Target, 5-keto-D-gluconate 5-reductase from Pseudomonas: MSDLMQPFSMAGKTVLVADATTRLGAHFARLISLAGARVALGAQRPAQLEQLEADLRWEGGEVLIVSLDSARRPSVEAALEAIEERFGSVDVLINNSAEREHMALNNHLVHCTSLYMIKAERGGSIVNIEPPPRPISEPNPCLRSNSSLIRMSRAMAQSLTPHRIRVNVIAAGRGKDAGLQELNGPLLLLASGAGASVTGAVLHIDNHAT

Starting design, a 67-residue minibinder: MSREDRRAKRLFEKLSGMVDRAIRTGNYDLMPQIIFRAAKGGFETKNPELKERFYALYDRALAAMMD

Co-folded model of the target and the binder:
Amino acid sequence: MSDLMQPFSMAGKTVLVADATTRLGAHFARLISLAGARVALGAQRPAQLEQLEADLRWEGGEVLIVSLDSARRPSVEAALEAIEERFGSVDVLINNSAEREHMALNNHLVHCTSLYMIKAERGGSIVNIEPPPRPISEPNPCLRSNSSLIRMSRAMAQSLTPHRIRVNVIAAGRGKDAGLQELNGPLLLLASGAGASVTGAVLHIDNHAT
Amino acid sequence: MSREDRRAKRLFEKLSGMVDRAIRTGNYDLMPQIIFRAAKGGFETKNPELKERFYALYDRALAAMMD
């Protein structure tokens, strides 16, 4: 029984959560920390992360706050350098910065992180979070199947396979409950060694209210 | 010019031509791959002028795809 759960362990892994100020990012940070990871908490305004950092440290976690503006390549590079100094190279990127309206701004983070992973020669995992469409601006919630983030993720998955870097997408559904727990299994699968054979996937998670 | 610089310049010219064709034709199917290759060129190239050219190409291609 204990050996069955070992592939889902995050022990020994360094994880960057791109925007830990959101409910989703904070949830992912807590989950990954509980699974044993060293966690870097990213935000444009790092002071907003001080309570989350304190909570994680109280629970015995290893945590670092980094100032991170995903739209600015020098900010991304500085954050990655700070993480490398404290924890070593990033093994997993949880990219929830796509919750912002400017998808182009998120590509600096993903591209820079992948190149740092290549340099480190340790492989890696990139999990891009496709947020649910905004209710007013999206008449059909299923239209996300070929978004810009999904297209970029699939292309990068192909390009990064020789470097043992996986790239996958979690597309969160529009449920009445903010059922964050329904994302736990998918996130751990894609971020951990349990997902070692999974790349280029898009996991559509239906957050059913019923 | 070093051997590395000549290889990087050839890659830049190839990618730049691919971006120009994509914009001209409106066919962006390969743009995600081109954008990543431009980012990689900027990251790996040591010559500062070429590095800046790769990053400028990256920014231009990304902006065109998101329009």
């Amino acid at each position: 029984m204990s050996d069955l759960m070992q592939p889902f362990s995050m022990a020994g892994k360094t994880v960057l959560v791109a925007d830990a100020t959101t409910r989703l990012g904070a949830h992912f940070a807590r989950l990954i920390s509980l699974a044993g990871a060293r966690v870097a908490l990213g935000a444009q305004r790092p002071a907003q992360l001080e309570q989350l950092e304190a909570d994680l440290r109280w629970e015995g976690g290893e945590v670092l706050i980094v100032s991170l503006d995903s739209a600015r390549r020098p900010s991304v590079e500085a954050a990655l350098e700070a993480i490398e100094e404290r924890f070593g190279s990033v093994d997993v990127l949880i990219n929830n910065s796509a919750e912002r309206e400017h998808m182009a701004l998120n590509n600096h983070l993903v591209h820079c992180t992948s190149l740092y992973m290549i340099k480190a020669e340790r492989g890696g995992s990139i999990v891009n979070i496709e947020p649910p469409p905004r209710p007013i601006s999206e008449p059909n919630p299923c239209l996300r199947s070929n978004s810009s983030l999904i297209r970029m993720s699939r292309a990068m998955a192909q390009s990064l396979t020789p470097h043992r870097i996986r790239v996958n997408v979690i597309a969160a559904g529009r449920g009445k409950d903010a059922g964050l727990q329904e994302l736990n299994g998918p996130l751990l699968l894609l971020a951990s060694g349990a997902g070692a054979s999974v790349t280029g996937a898009v996991l559509h998670i239906d957050n059913h209210a019923t | 010019m070093s051997r590395e610089d000549r290889r990087a310049k050839r890659l830049f010219e190839k990618l730049s031509g691919m971006v120009d064709r994509a914009i001209r034709t409106g066919n962006y199917d390969l743009m995600p791959q081109i954008i990543f290759r431009a980012a990689k060129g900027g990251f790996e190239t040591k010559n500062p002028e070429l590095k800046e050219r790769f990053y400028a190409l990256y920014d231009r291609a990304l902006a065109a795809m998101m329009d």

The site was mostly helical. The binder's second helix lay against target His111, Leu115 and Tyr116 and a largely nonpolar stretch from Met152 to Leu160. Its third helix reached from target Arg73, past His108, to a loop bearing Met103, Ala104 and Asn107. All structures and outcomes were computed predictions, and none was measured. Each variant was built on and compared with the reference, the best design up to that point.

The first variant had methionine in place of Pro32, a second-helix residue that rested on target Met152 and Ala155. The substitution was predicted to make the binder inferior to the reference. Methionine kept both partners, but contacts shifted elsewhere: binder Tyr28 reached target Arg151, for example, while binder Tyr58 lost its hydrogen bond to target His111. The longer side chain may have nudged the binder out of position.

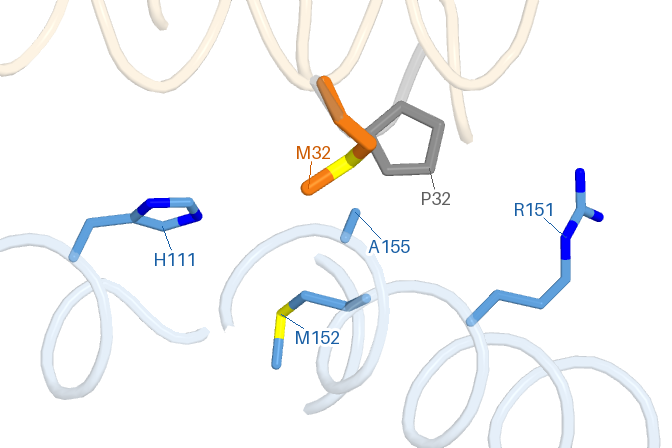
Binder Pro32 (old side chain, gray) changed to methionine (new, orange), with target His111, Arg151, Met152 and Ala155 in blue. Here and below, any dashes link polar atoms that lie close in one sampled model; the text goes by what most predictions agree on, which may be fewer bonds.

Threonine was examined in place of Asp59, which only grazed target His108 from the third helix. Predicted binding was diminished. The variant could not be placed reliably on the target, so contacts offered no explanation. Threonine's branching near the backbone may have suited the helix poorly.

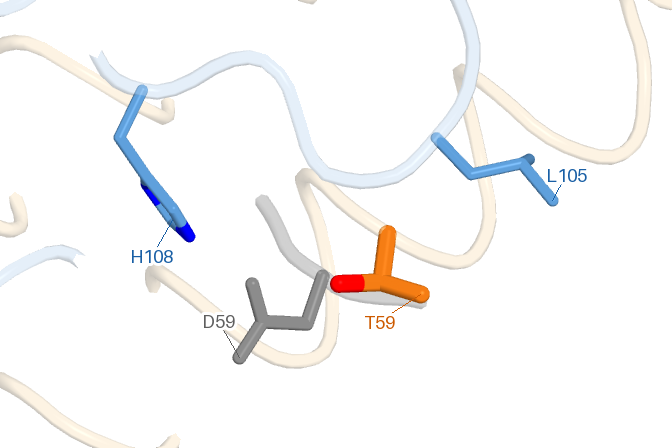
Threonine in place of binder Asp59, with target Leu105 and His108.

Isoleucine went in place of Phe43, whose ring extended from the second helix onto target Leu115 and Tyr116. With this substitution, engagement was expected to be severely impaired. No dependable bound arrangement emerged. The shorter, branched side chain probably could not cover the surface that the flat ring had spanned.

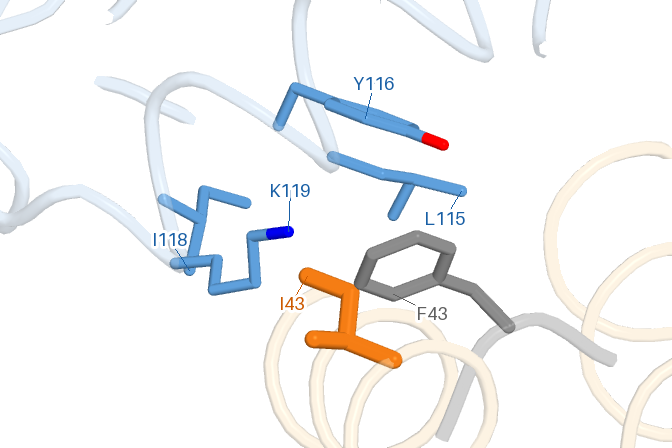
Isoleucine in place of binder Phe43, with target Leu115, Tyr116, Ile118 and Lys119.

One variant combined histidine in place of Phe36 with glutamine in place of Tyr58. From the second helix, Phe36 had nestled among target His111, Leu115, Met156, Ser159 and Leu160. From the third, Tyr58 had lain against target His108 and His111, hydrogen bonding to His111 and the backbone of Asn107 and His108. The pair was predicted to make the binder inferior to the reference. Its placement became uncertain, perhaps through lost nonpolar packing or hydrogen bonds, though neither substitution could be blamed alone.

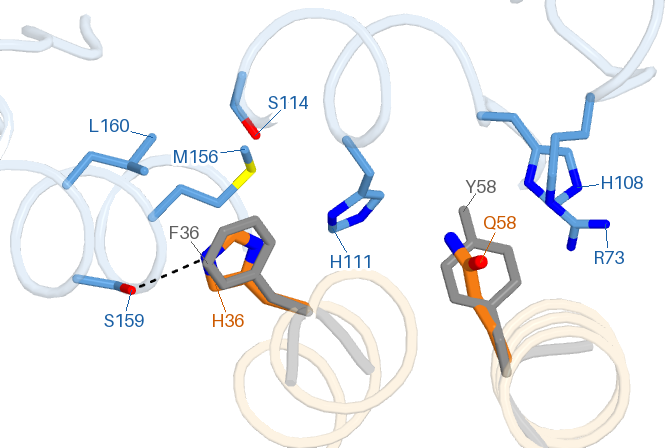
Histidine and glutamine in place of binder Phe36 and Tyr58, with target residues including His108, His111, Met156 and Leu160.

At the same positions around target His111, leucine was examined in place of Phe36, with phenylalanine in place of Tyr58. Computed binding was greatly diminished, and the binder's position was again unresolved. Staying hydrophobic was apparently not enough. The missing ring at 36, the missing hydroxyl at 58, or both could have been responsible.

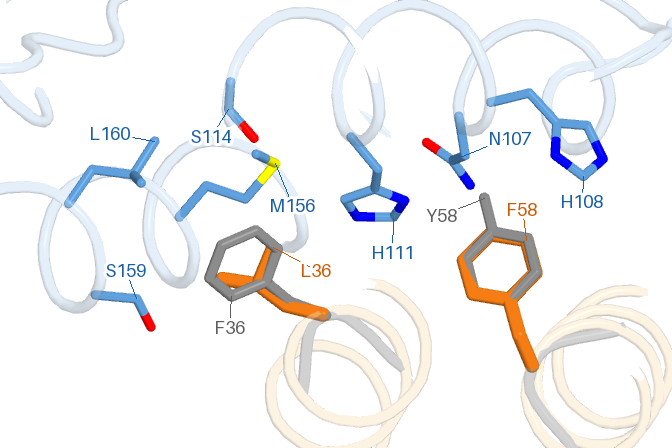
Leucine and phenylalanine in place of binder Phe36 and Tyr58, overlaid on the reference pose, with target residues including Asn107, His108, His111 and Leu160.

Phenylalanine went in place of Met66, which touched target Met103 from the end of the third helix. With this substitution, engagement was expected to be enhanced. The ring kept that contact and added target Ala104, Ser148 and Met152, probably helping by bridging the loop and the neighbouring helix. This variant became the reference.

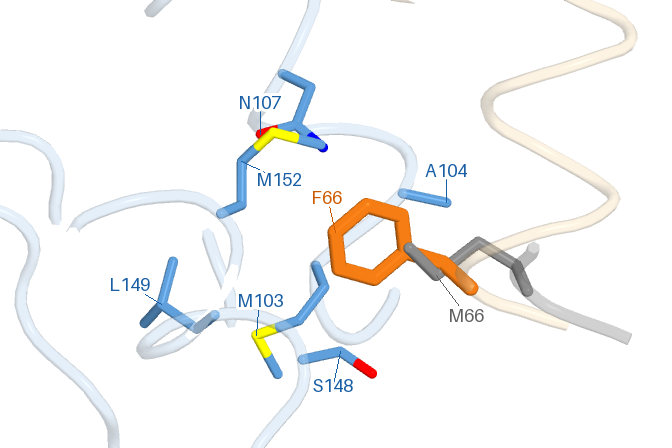
Phenylalanine in place of binder Met66, with target Met103, Ala104, Asn107, Ser148, Leu149 and Met152.

Another variant had alanine in place of Pro32, the partner of target Met152 and Ala155. In predicted binding, it was inferior to the reference. Alanine lost Met152 and only brushed Ala155, while binder Tyr28 gained target Arg151. Since both a longer and a smaller residue had fallen short, proline's compact ring seemed to fit this spot.

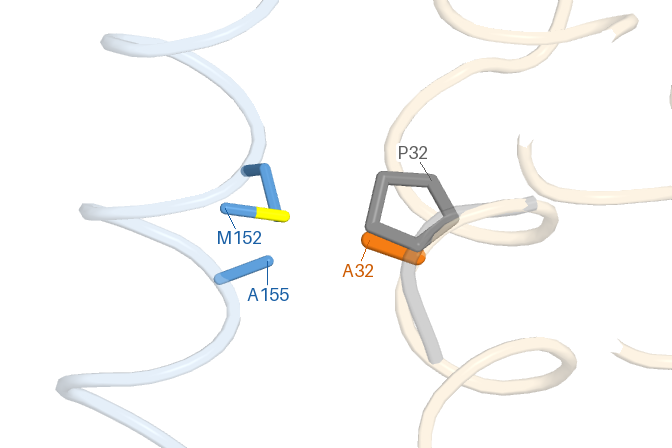
Alanine in place of binder Pro32, with target Met152 and Ala155.

Glutamine was examined in place of Tyr55, a third-helix residue leaning on target Arg73. Modelled binding was diminished. Glutamine still met Arg73, but binder Tyr58 lost its hydrogen bonds to the backbone of target Asn107 and His108. A ring against the arginine may have steadied this part of the helix.

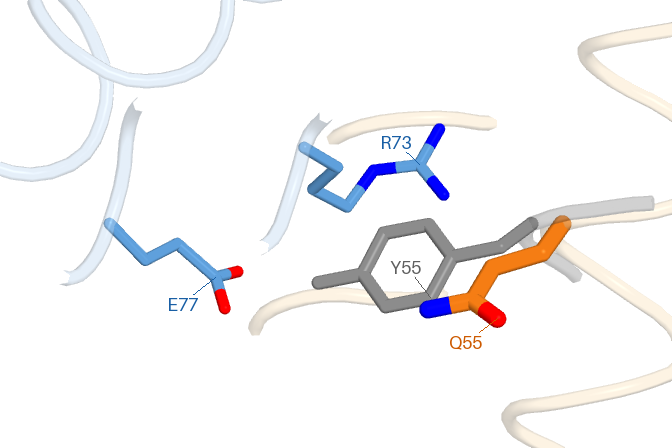
Glutamine in place of binder Tyr55, with target Arg73 and Glu77.

Phenylalanine went in place of Met65, which contacted target Met152 from the third helix. With this substitution, engagement was expected to be greatly enhanced. The ring retained Met152 and also reached target Ser148 and Arg151. Its broad, rigid face likely covered the methionine and arginine side chains better than a flexible chain had. The variant became the reference, now with phenylalanine at both 65 and 66.

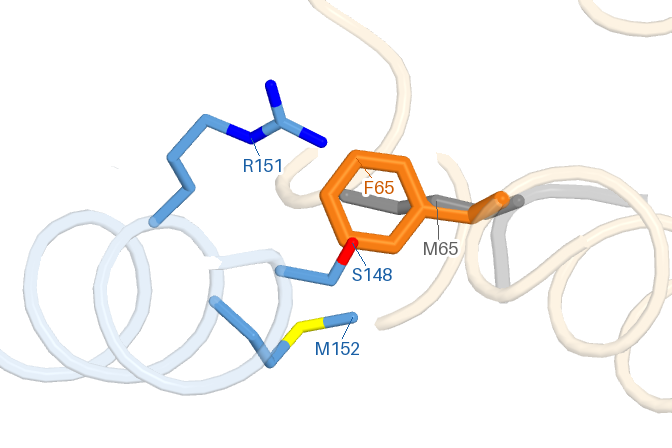
Phenylalanine in place of binder Met65, with target Ser148, Arg151 and Met152.

The next variant had glutamine in place of both Lys9 and Tyr55. Lys9, on the first helix, had no lasting contact with the target, whereas Tyr55 lay on target Arg73. Together the substitutions were predicted to make the binder inferior to the reference. Gln9 stayed clear of the target and Gln55 kept Arg73, so the contacts explained little. Glutamine at 55 had already been unfavorable alone and may have accounted for the decline.

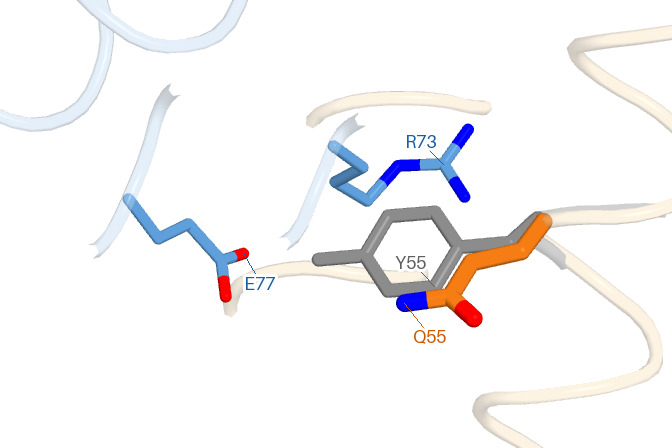
Glutamine in place of binder Tyr55, beside target Arg73 and Glu77.

Histidine was then examined in place of Tyr55, opposite target Arg73. Predicted binding was essentially unaffected, and the reference was kept. Histidine also rested on the arginine. Set beside the glutamine results, this suggested that a flat aromatic ring mattered more here than tyrosine's hydroxyl.

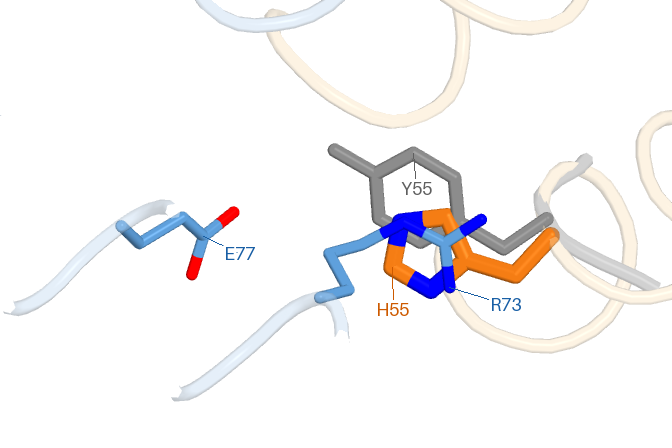
Histidine in place of binder Tyr55, with target Arg73 and Glu77.

Leucine went in place of Lys40, along with tyrosine in place of Phe65. Lys40 had touched target Leu115 from the second helix, and Phe65 had covered target Ser148, Arg151 and Met152. With both substitutions, engagement was expected to be severely impaired. Leu40 kept Leu115, but Tyr65 lost Arg151. Binder Phe36 also parted from target Leu115 and Met156, and binder Phe66 traded target Ala104 for Leu105. The added hydroxyl may have fitted poorly, although a cost from the leucine could not be excluded.

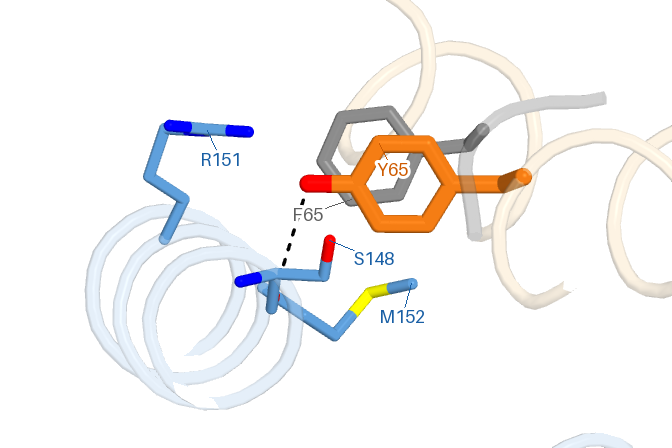
Tyrosine in place of binder Phe65, with target Ser148, Arg151 and Met152.

Another variant had histidine in place of Phe66, which in the current reference sat among target Met103, Ala104, Asn107, Ser148 and Leu149. In predicted binding, it was on par with the reference, which was retained. Histidine packed only against Ala104 but formed hydrogen bonds to Asn107 and Ser148. These polar interactions plausibly made up for the lost packing.

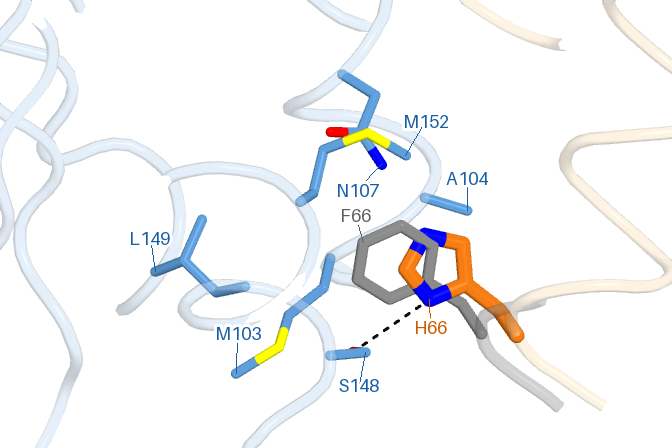
Histidine in place of binder Phe66, with target Met103, Ala104, Asn107, Ser148, Leu149 and Met152.

Asparagine was examined in place of Phe36, the ring surrounded by target His111, Leu115, Met156, Ser159 and Leu160. Computed binding was sharply diminished. Asparagine made only a hydrogen bond to His111, and the backbone of binder Phe65 gained one to target Ser148. Here hydrogen bonds apparently could not compensate for leaving a largely hydrophobic patch uncovered.

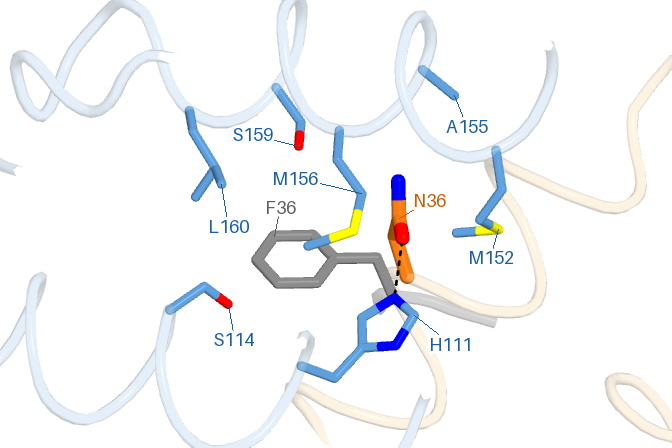
Asparagine in place of binder Phe36, with target residues including His111, Met156, Ser159 and Leu160.

Leucine went in place of Tyr28, along with tyrosine in place of Lys40. Tyr28 lay in a binder loop with no persistent target contact, and Lys40 touched target Leu115. With both substitutions, engagement was expected to be enhanced. Leu28 likewise found no regular partner, and Tyr40 lay on Leu115. Binder Phe36 lost target Leu115 and Met156, and binder Phe66 lost target Asn107. A ring may have suited the nonpolar Leu115 better than a charged lysine, but the contacts did not explain the gain, and neither substitution was tested alone. Both were carried forward.

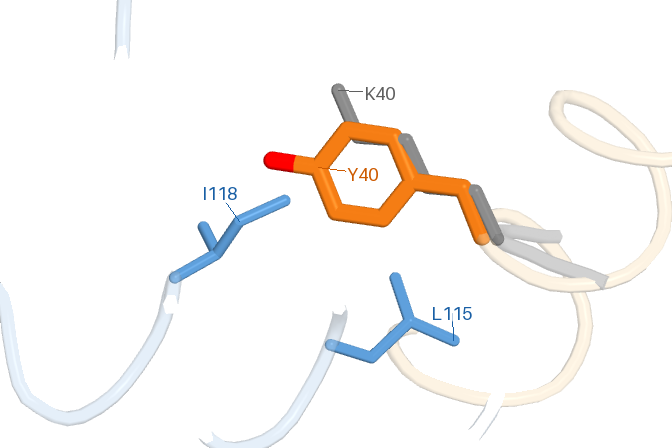
Tyrosine in place of binder Lys40, with target Leu115 and Ile118.

That variant was the best design overall: MSREDRRAKRLFEKLSGMVDRAIRTGNLDLMPQIIFRAAYGGFETKNPELKERFYALYDRALAAFFD

It differed from the start by Leu28, Tyr40, Phe65 and Phe66, and its predicted binding was far better. The interface was modelled with confidence and also included binder Ile35 against target Met152 and a salt bridge between binder Glu52 and target Arg73.

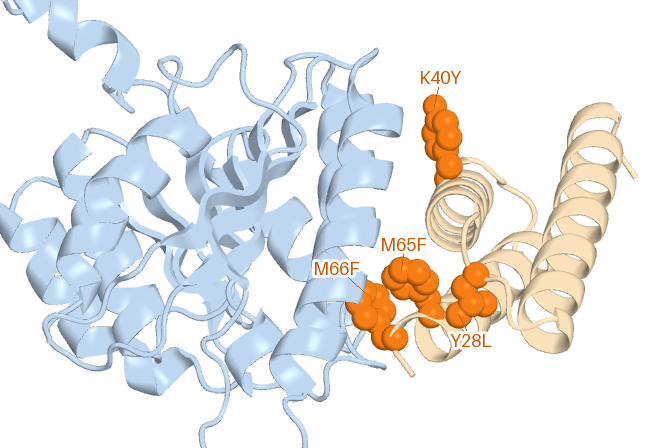
The final complex, with the target pale blue, the binder pale orange and the side chains that differ from the start as orange spheres.

Overall, the predictions favored a binder that laid aromatic rings along the target's helices. On the binder's second helix, they favored Phe36 by target His111 and Leu160, Phe43 on target Leu115 and Tyr116, and compact Pro32 against target Met152 and Ala155. On the third, they favored Phe65 over target Arg151 and Met152, tyrosine or histidine at 55 against target Arg73, and phenylalanine or histidine at 66, where the target offered both nonpolar and polar partners. Binder Tyr58 and its hydrogen bonds appeared worth keeping, though it was only changed together with Phe36, and Leu28 and Tyr40 were supported only as a pair. The predictions argued against small polar amides at 36 or 55, isoleucine at 43, methionine or alanine at 32, threonine at 59, and the combination of Leu40 with Tyr65.